# Redesigning a nanobody against an Arabidopsis vesicle-fusing ATPase

An arginine juts from a leucine-rich helix of the Arabidopsis vesicle-fusing ATPase, placing a positive charge beside an oily surface. This is where our nanobody sits. Every structure and outcome here is computed, with nothing measured in a lab.

Target sequence: MAGARSKADVTSPLRYDERLRILEAATEKMRKEGALDSNLNLGVIASRTVNYDRPELELLVRLAQGNALSTQLLRKRGDPTTEGLKLTIGDFTSAMVDVKPASENESSSSSP

Starting nanobody, numbered sequentially along the chain: EVQLVESGGGLVQAGGSLRLSCVASGIIVKDYALAWYRQPPGNERDWVATIVLRRTFYADSVKGRFTVSRDNAKNTLYLQMNSLEPEDTATYYCWDYFNNIWGQGTLVTVSS

Structure prediction before any mutation:
């Protein structure tokens, strides 16, 4: 019955292509403004975010943006502009420390 | 739709204090990078302060006199301005880094 309960949740993990589309949509404004680092591959981020749902992926992007901005403000010392701001894979890696998929938390701390 | 609405501006004597408010809709202020800018009459818009993640950043000209903060329950960004000087006279704007959205501004006039 455990397998049937998992299926009955109908909260199947998002597939890679679904996660990629969400990341692309969430970063679209930044891409159009040239604020994605040329080496940032959202496919890599999608592969690293197994079991993330849509709200978690969207929060991940916001926190990654915050990391990028915070880093730029620290480096430029009183230069507040977003000119030249680049969202990098490191910004996402740092954000993943703070955003964990709910299913992972449930797996580590709960049983059906 | 994202909207930012500033209020609290007015006429104040030098040495006085004033608190500006920026009420946000369409975003959750705790998850976003937000800033205060000001435009003195006849001049360019100058950065004042930024809050991003759990960090705050200030222009040298306002450090120790101004404090940026958030009230998450009211979804509001604040700028507490103390020890005001005539040079602080400007229209003050709040700004959303991620959506590139500005408020309409609130005028602060500091008289000598």
């Amino acid at each position: 019955m455990a397998g049937a309960r998992s299926k009955a949740d109908v909260t199947s993990p998002l597939r890679y292509d679904e996660r990629l589309r969400i990341l692309e949509a969430a970063t679209e404004k930044m891409r159009k403004e040239g604020a994605l680092d040329s080496n940032l591959n959202l496919g890599v981020i999608a592969s690293r975010t197994v079991n993330y749902d849509r709200p978690e992926l969207e929060l991940l992007v916001r926190l990654a943006q915050g990391n990028a901005l915070s880093t730029q403000l620290l480096r430029k010392r009183g230069d507040p502009t977003t000119e030249g701001l680049k969202l990098t894979i490191g910004d996402f890696t740092s954000a993943m420390v703070d955003v964990k998929p709910a299913s992972e938390n449930e797996s580590s701390s709960s049983s059906p | 739709e994202v909207q930012l609405v500033e209020s609290g501006g007015g006429l104040v004597q030098a040495g006085g204090s004033l608190r500006l408010s920026c009420v946000a809709s369409g975003i959750i202020v705790k998850d976003y990078a937000l800033a205060w800018y000001r435009q003195p009459p006849g001049n360019e818009r100058d950065w004042v302060a930024t809050i991003v993640l759990r960090r705050t950043f200030y222009a040298d000209s306002v450090k120790g006199r101004f404090t940026v903060s958030r009230d998450n329950a009211k979804n509001t960004l604040y700028l507490q301005m103390n020890s005001l000087e005539p040079e602080d006279t400007a229209t003050y704007y709040c700004w959303d880094y991620f959506n590139n959205i500005w408020g309409q501004g609130t005028l602060v006039t500091v008289s000598s």

At the start, the binder's CDR1 loop meets target L59 and that arginine, R62. CDR2 follows the target helix from L63 to L74, while CDR3 reaches target R62, Q65, L69 and the loop residue T82. Each design makes replacements in the best binder so far.

## Y32→D/Y97→A

Claim: this design binds better than the start. Agree or disagree?

Prediction: Disagree; it binds far worse. The tyrosines rest against target R62, L69 and T82, which their shorter replacements graze at most. The pose shifts, loosening CDR2's hold on the helix.

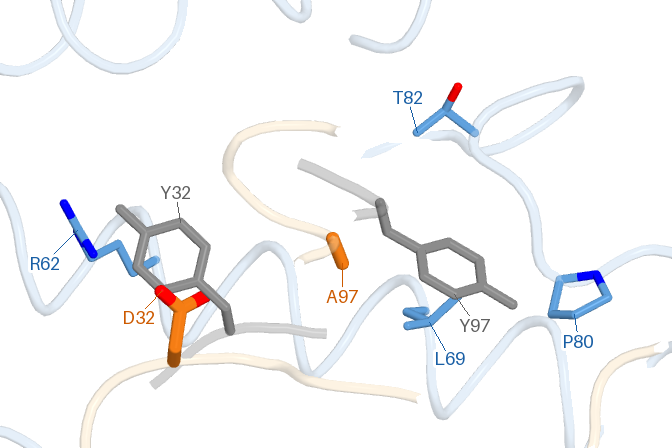
Y32→D/Y97→A, with old side chains gray, new ones orange, and target R62, L69, P80 and T82 blue. Dashes in these pictures mark polar contacts in a single prediction; the text goes by what most predictions agree on, which may be fewer bonds.

## T50→P/Y97→P

What happens to binding with these prolines?

Prediction: It likely goes down. They keep touching target L73 and L69, but binder position 97 loses target T82. The nanobody shifts, perhaps because proline constrains its backbone.

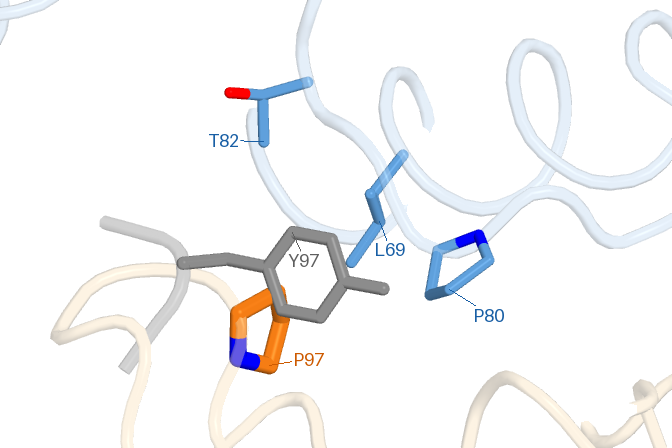
Y97→P beside target L69, P80 and T82.

## Y32→N/N99→D

Is this pair an upgrade for binding?

Prediction: Yes, and both replacements carry forward. Binder N32 adds a hydrogen bond to target R62. Binder position 99, which only grazed target K29, now forms a salt bridge with the same arginine. Polar partners plausibly suit its charged tip, though neither replacement is tested alone.

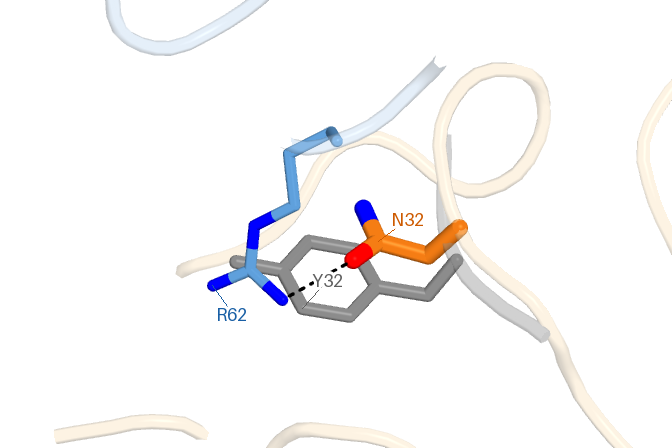
Y32→N beside target R62.

## I28→T/N32→Y/L34→M/Y97→A

Where does this design land relative to the best design so far?

Prediction: Far below it. Binder Y32 loses the hydrogen bond to target R62, A97 gives up close contact with target L69 and P80, and the pose moves. Binder positions 28 and 34 make no lasting contact either way.

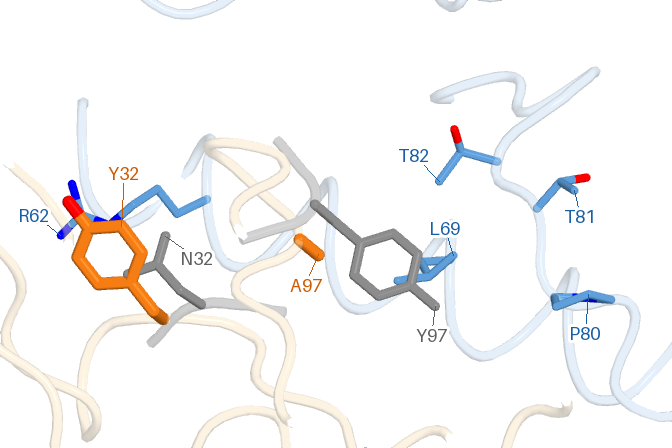
N32→Y/Y97→A near target R62, L69 and P80 to T82.

## L53→R

Claim: L53→R improves on the best design so far. Agree or disagree?

Prediction: Agree, it binds better, and R53 stays. Arginine's long stem preserves leucine's contacts with target L63, G66 and N67, while its tip adds a hydrogen bond to N67 and a salt bridge to target D98. Binder R54 now pairs with that aspartate too.

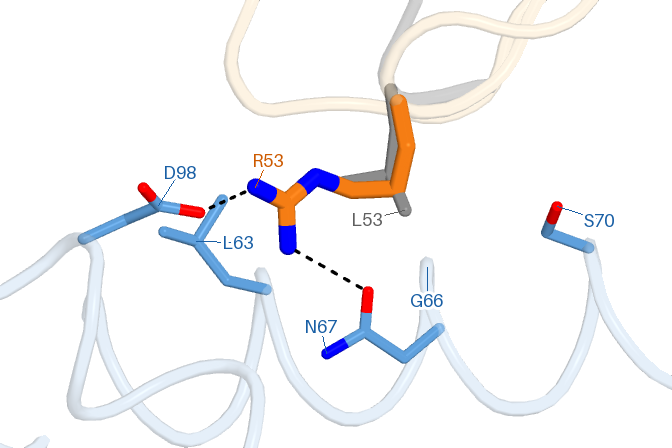
L53→R among target L63, G66, N67, S70 and D98.

## D31→L/F98→Y

How does binding respond to these replacements?

Prediction: It likely falls sharply. Binder position 31 loses target L63. Binder Y98 gains hydrogen bonds to the helix backbone but leaves target L69, and binder R54's salt bridge disappears. Extra hydrogen bonds need not repay lost contacts.

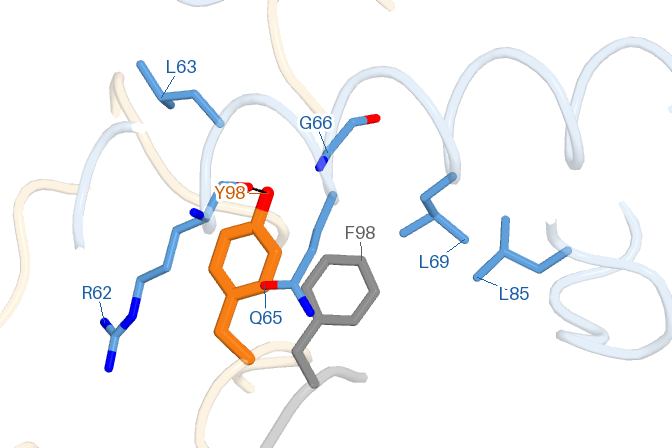
F98→Y near target R62, Q65, G66 and L69.

## N32→D

Is N32→D an upgrade over the best design so far?

Prediction: No, it's a sideways move, so N32 stays. The hydrogen bond to target R62 becomes a salt bridge. With binder D99 already paired there, more negative charge may add little.

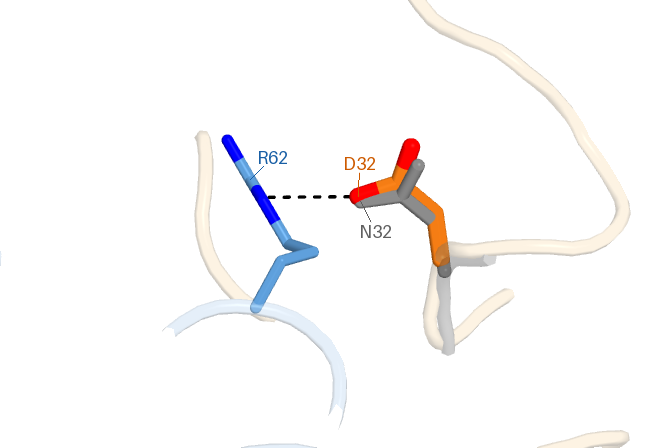
N32→D beside target R62.

## N32→Y/R53→L/R54→G/Y97→G

Where does this combination land against the best design so far?

Prediction: Far below it. The hydrogen bonds to target R62 and N67 vanish, as do the salt bridges to target D98. With no side chain, binder G97 scarcely reaches target L69, and the nanobody repositions.

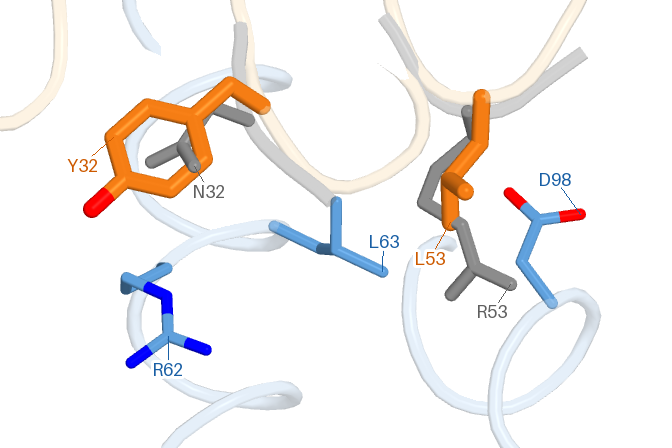
N32→Y/R53→L near target R62, L63 and D98, with the old binder laid onto the new pose.

## N32→F/T50→V/R53→D/R54→F

Claim: these replacements make a better binder. Agree or disagree?

Prediction: Disagree; it binds far worse. The salt bridges to target D98 give way to a nearby negative charge, binder D53, which probably repels it. Binder F32 cannot hydrogen-bond to target R62, while V50 still touches target L73.

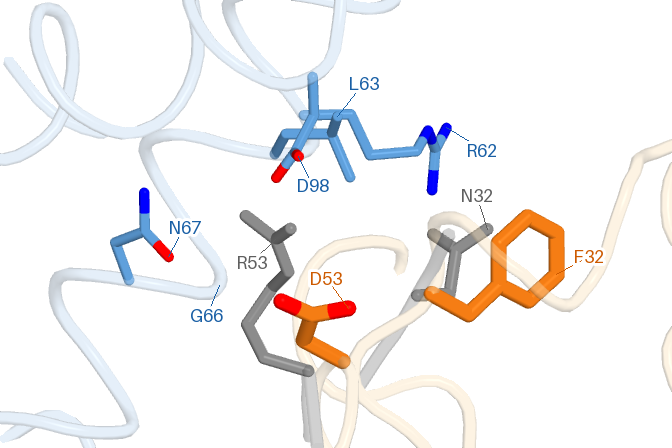
N32→F/R53→D near target R62, N67 and D98.

## R53→D/F98→L

What happens to binding in this design?

Prediction: It likely drops steeply. Binder D53 again faces the like charge of target D98. Binder L98 retains only target Q65, where the broader phenylalanine also covers R62, G66 and L69.

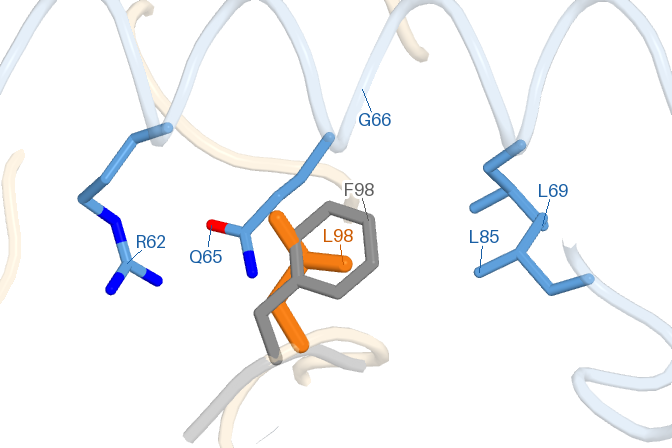
F98→L among target R62, Q65, G66, L69 and L85.

## Y97→F

Is Y97→F a step up for binding?

Prediction: No, it's a sideways move and is not kept. Without its hydroxyl, the ring holds target L69 and also nestles against P80, T81 and T82. The contacts don't explain why this brings no gain.

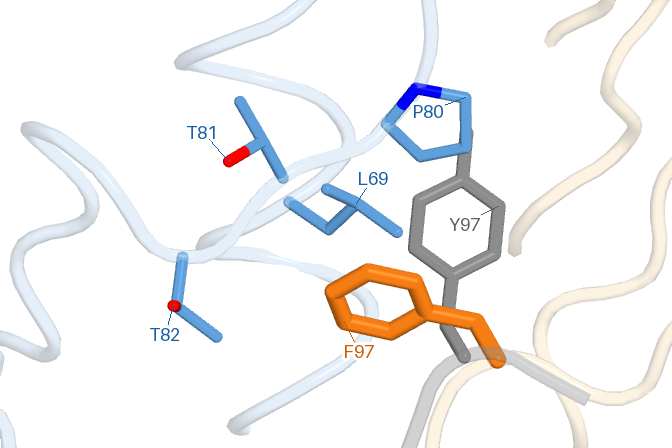
Y97→F beside target L69, P80, T81 and T82.

## R53→L/T56→I/Y97→A/D99→N

Where does this design stand against the best design so far?

Prediction: Far below it. Binder L53 and N99 forfeit salt bridges to target D98 and R62, A97 only brushes target L69, and the pose changes. Binder position 56 remains off the interface.

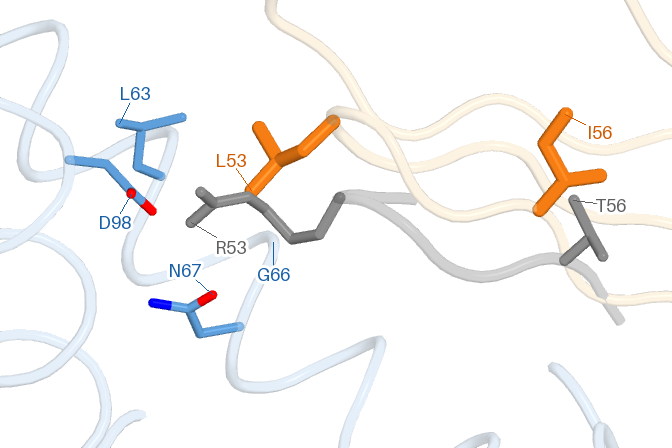
R53→L/T56→I with target L63, G66, N67 and D98.

## W95→Y

Claim: W95→Y strengthens binding. Agree or disagree?

Prediction: Disagree; it's about equal, and W95 stays. Neither ring holds steady contact with the target here, which may explain the tolerance.

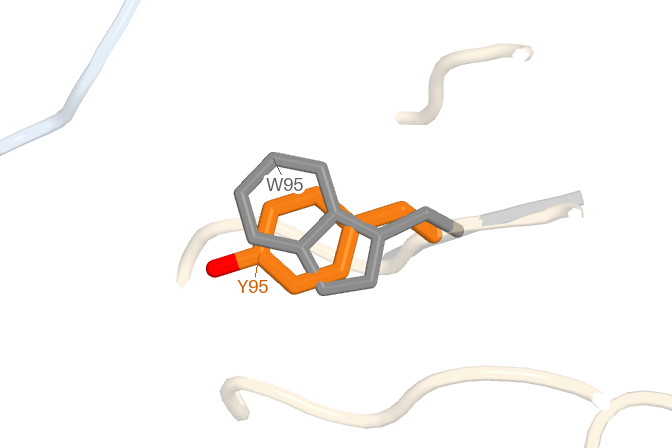
W95→Y, with no target residue close enough to draw.

## R53→E

What does R53→E do to binding?

Prediction: It likely goes down a long way. Glutamate still meets target G66 and N67, hydrogen-bonding to the latter's backbone, but loses target L63 and the salt bridge to D98. This lone replacement suggests that the acidic patch disfavors a negative partner.

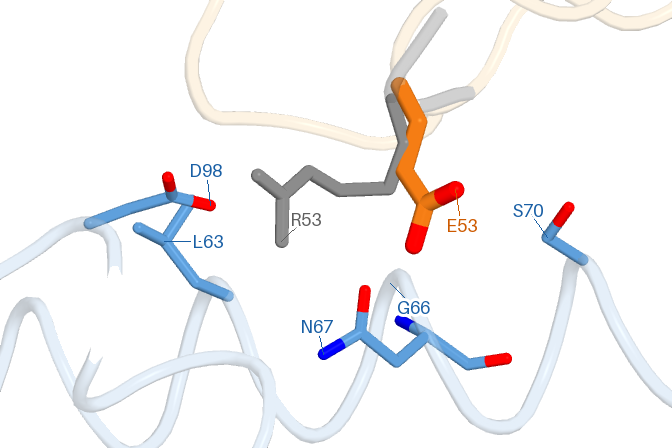
R53→E among target L63, G66, N67, S70 and D98.

## D31→I/V52→L/R55→K/F57→Y

Is this set an upgrade for binding?

Prediction: No, it's a large downgrade. Binder K55 and Y57 both lose target L74, I31 trades target L63 for R62, and binder R54's salt bridge breaks. Binder L52 keeps valine's contacts. The changes are mostly conservative, and none can be singled out.

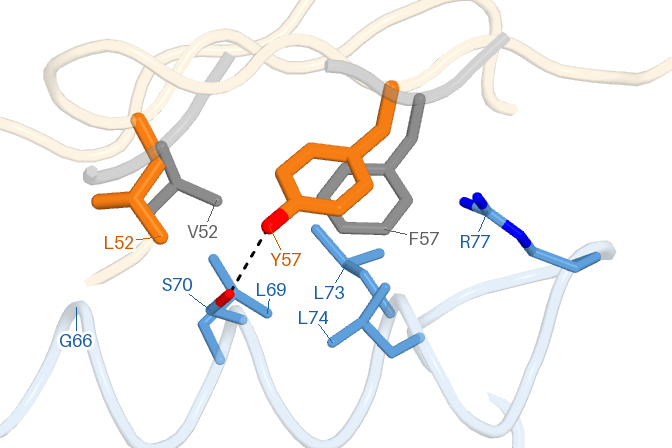
V52→L/F57→Y along target G66, L69, S70, L73 and L74.

## I28→T/R54→G/W95→Y/Y97→F

Where does this design land relative to the best design so far?

Prediction: Above it, and all the replacements are kept. Binder F97 extends from target L69 onto the P80 to T82 loop. Binder G54 surrenders a salt bridge to target D98, while binder T28 and Y95 make no stable contact. Since Y97→F and W95→Y are each neutral alone, the contacts leave the gain unexplained.

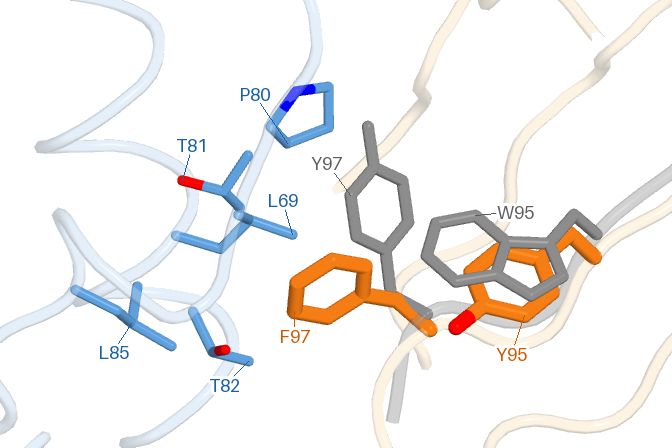
W95→Y/Y97→F with target L69, P80, T81, T82 and L85.

## What this target wants

That last design is the best overall, predicted to bind far better than the start, with a confidently modelled interface. It carries I28→T/Y32→N/L53→R/R54→G/W95→Y/Y97→F/N99→D.

Final sequence: EVQLVESGGGLVQAGGSLRLSCVASGITVKDNALAWYRQPPGNERDWVATIVRGRTFYADSVKGRFTVSRDNAKNTLYLQMNSLEPEDTATYYCYDFFDNIWGQGTLVTVSS

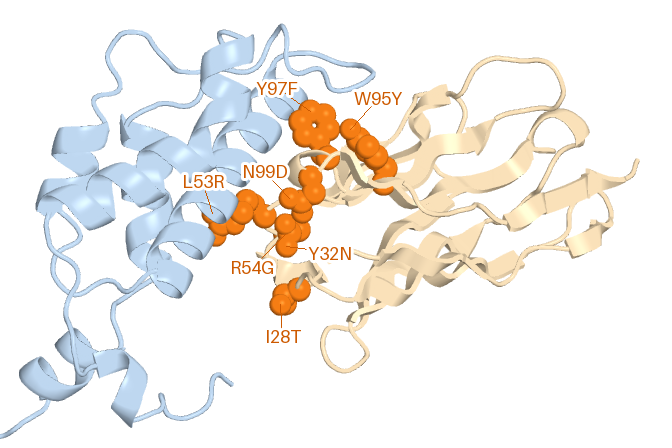
The final complex, with the target pale blue, the binder pale orange and side chains changed from the start as orange spheres.

The predictions most clearly favor arginine at binder position 53, long enough to lie along the helix and reach target D98. Around target R62, they favor small polar partners: asparagine or aspartate at binder position 32, together with aspartate at 99.

They also favor an aromatic ring at binder position 97 over target L69. The best designs retain binder F98 against the helix, and V52, R55 and F57 along the target's G66 to L74 stretch, although the evidence for these comes only from combined replacements.

The clearest thing to avoid is an acidic residue at binder position 53. Alanine, glycine and proline at binder position 97 also look risky: every design containing one shifts its pose and is predicted to bind worse.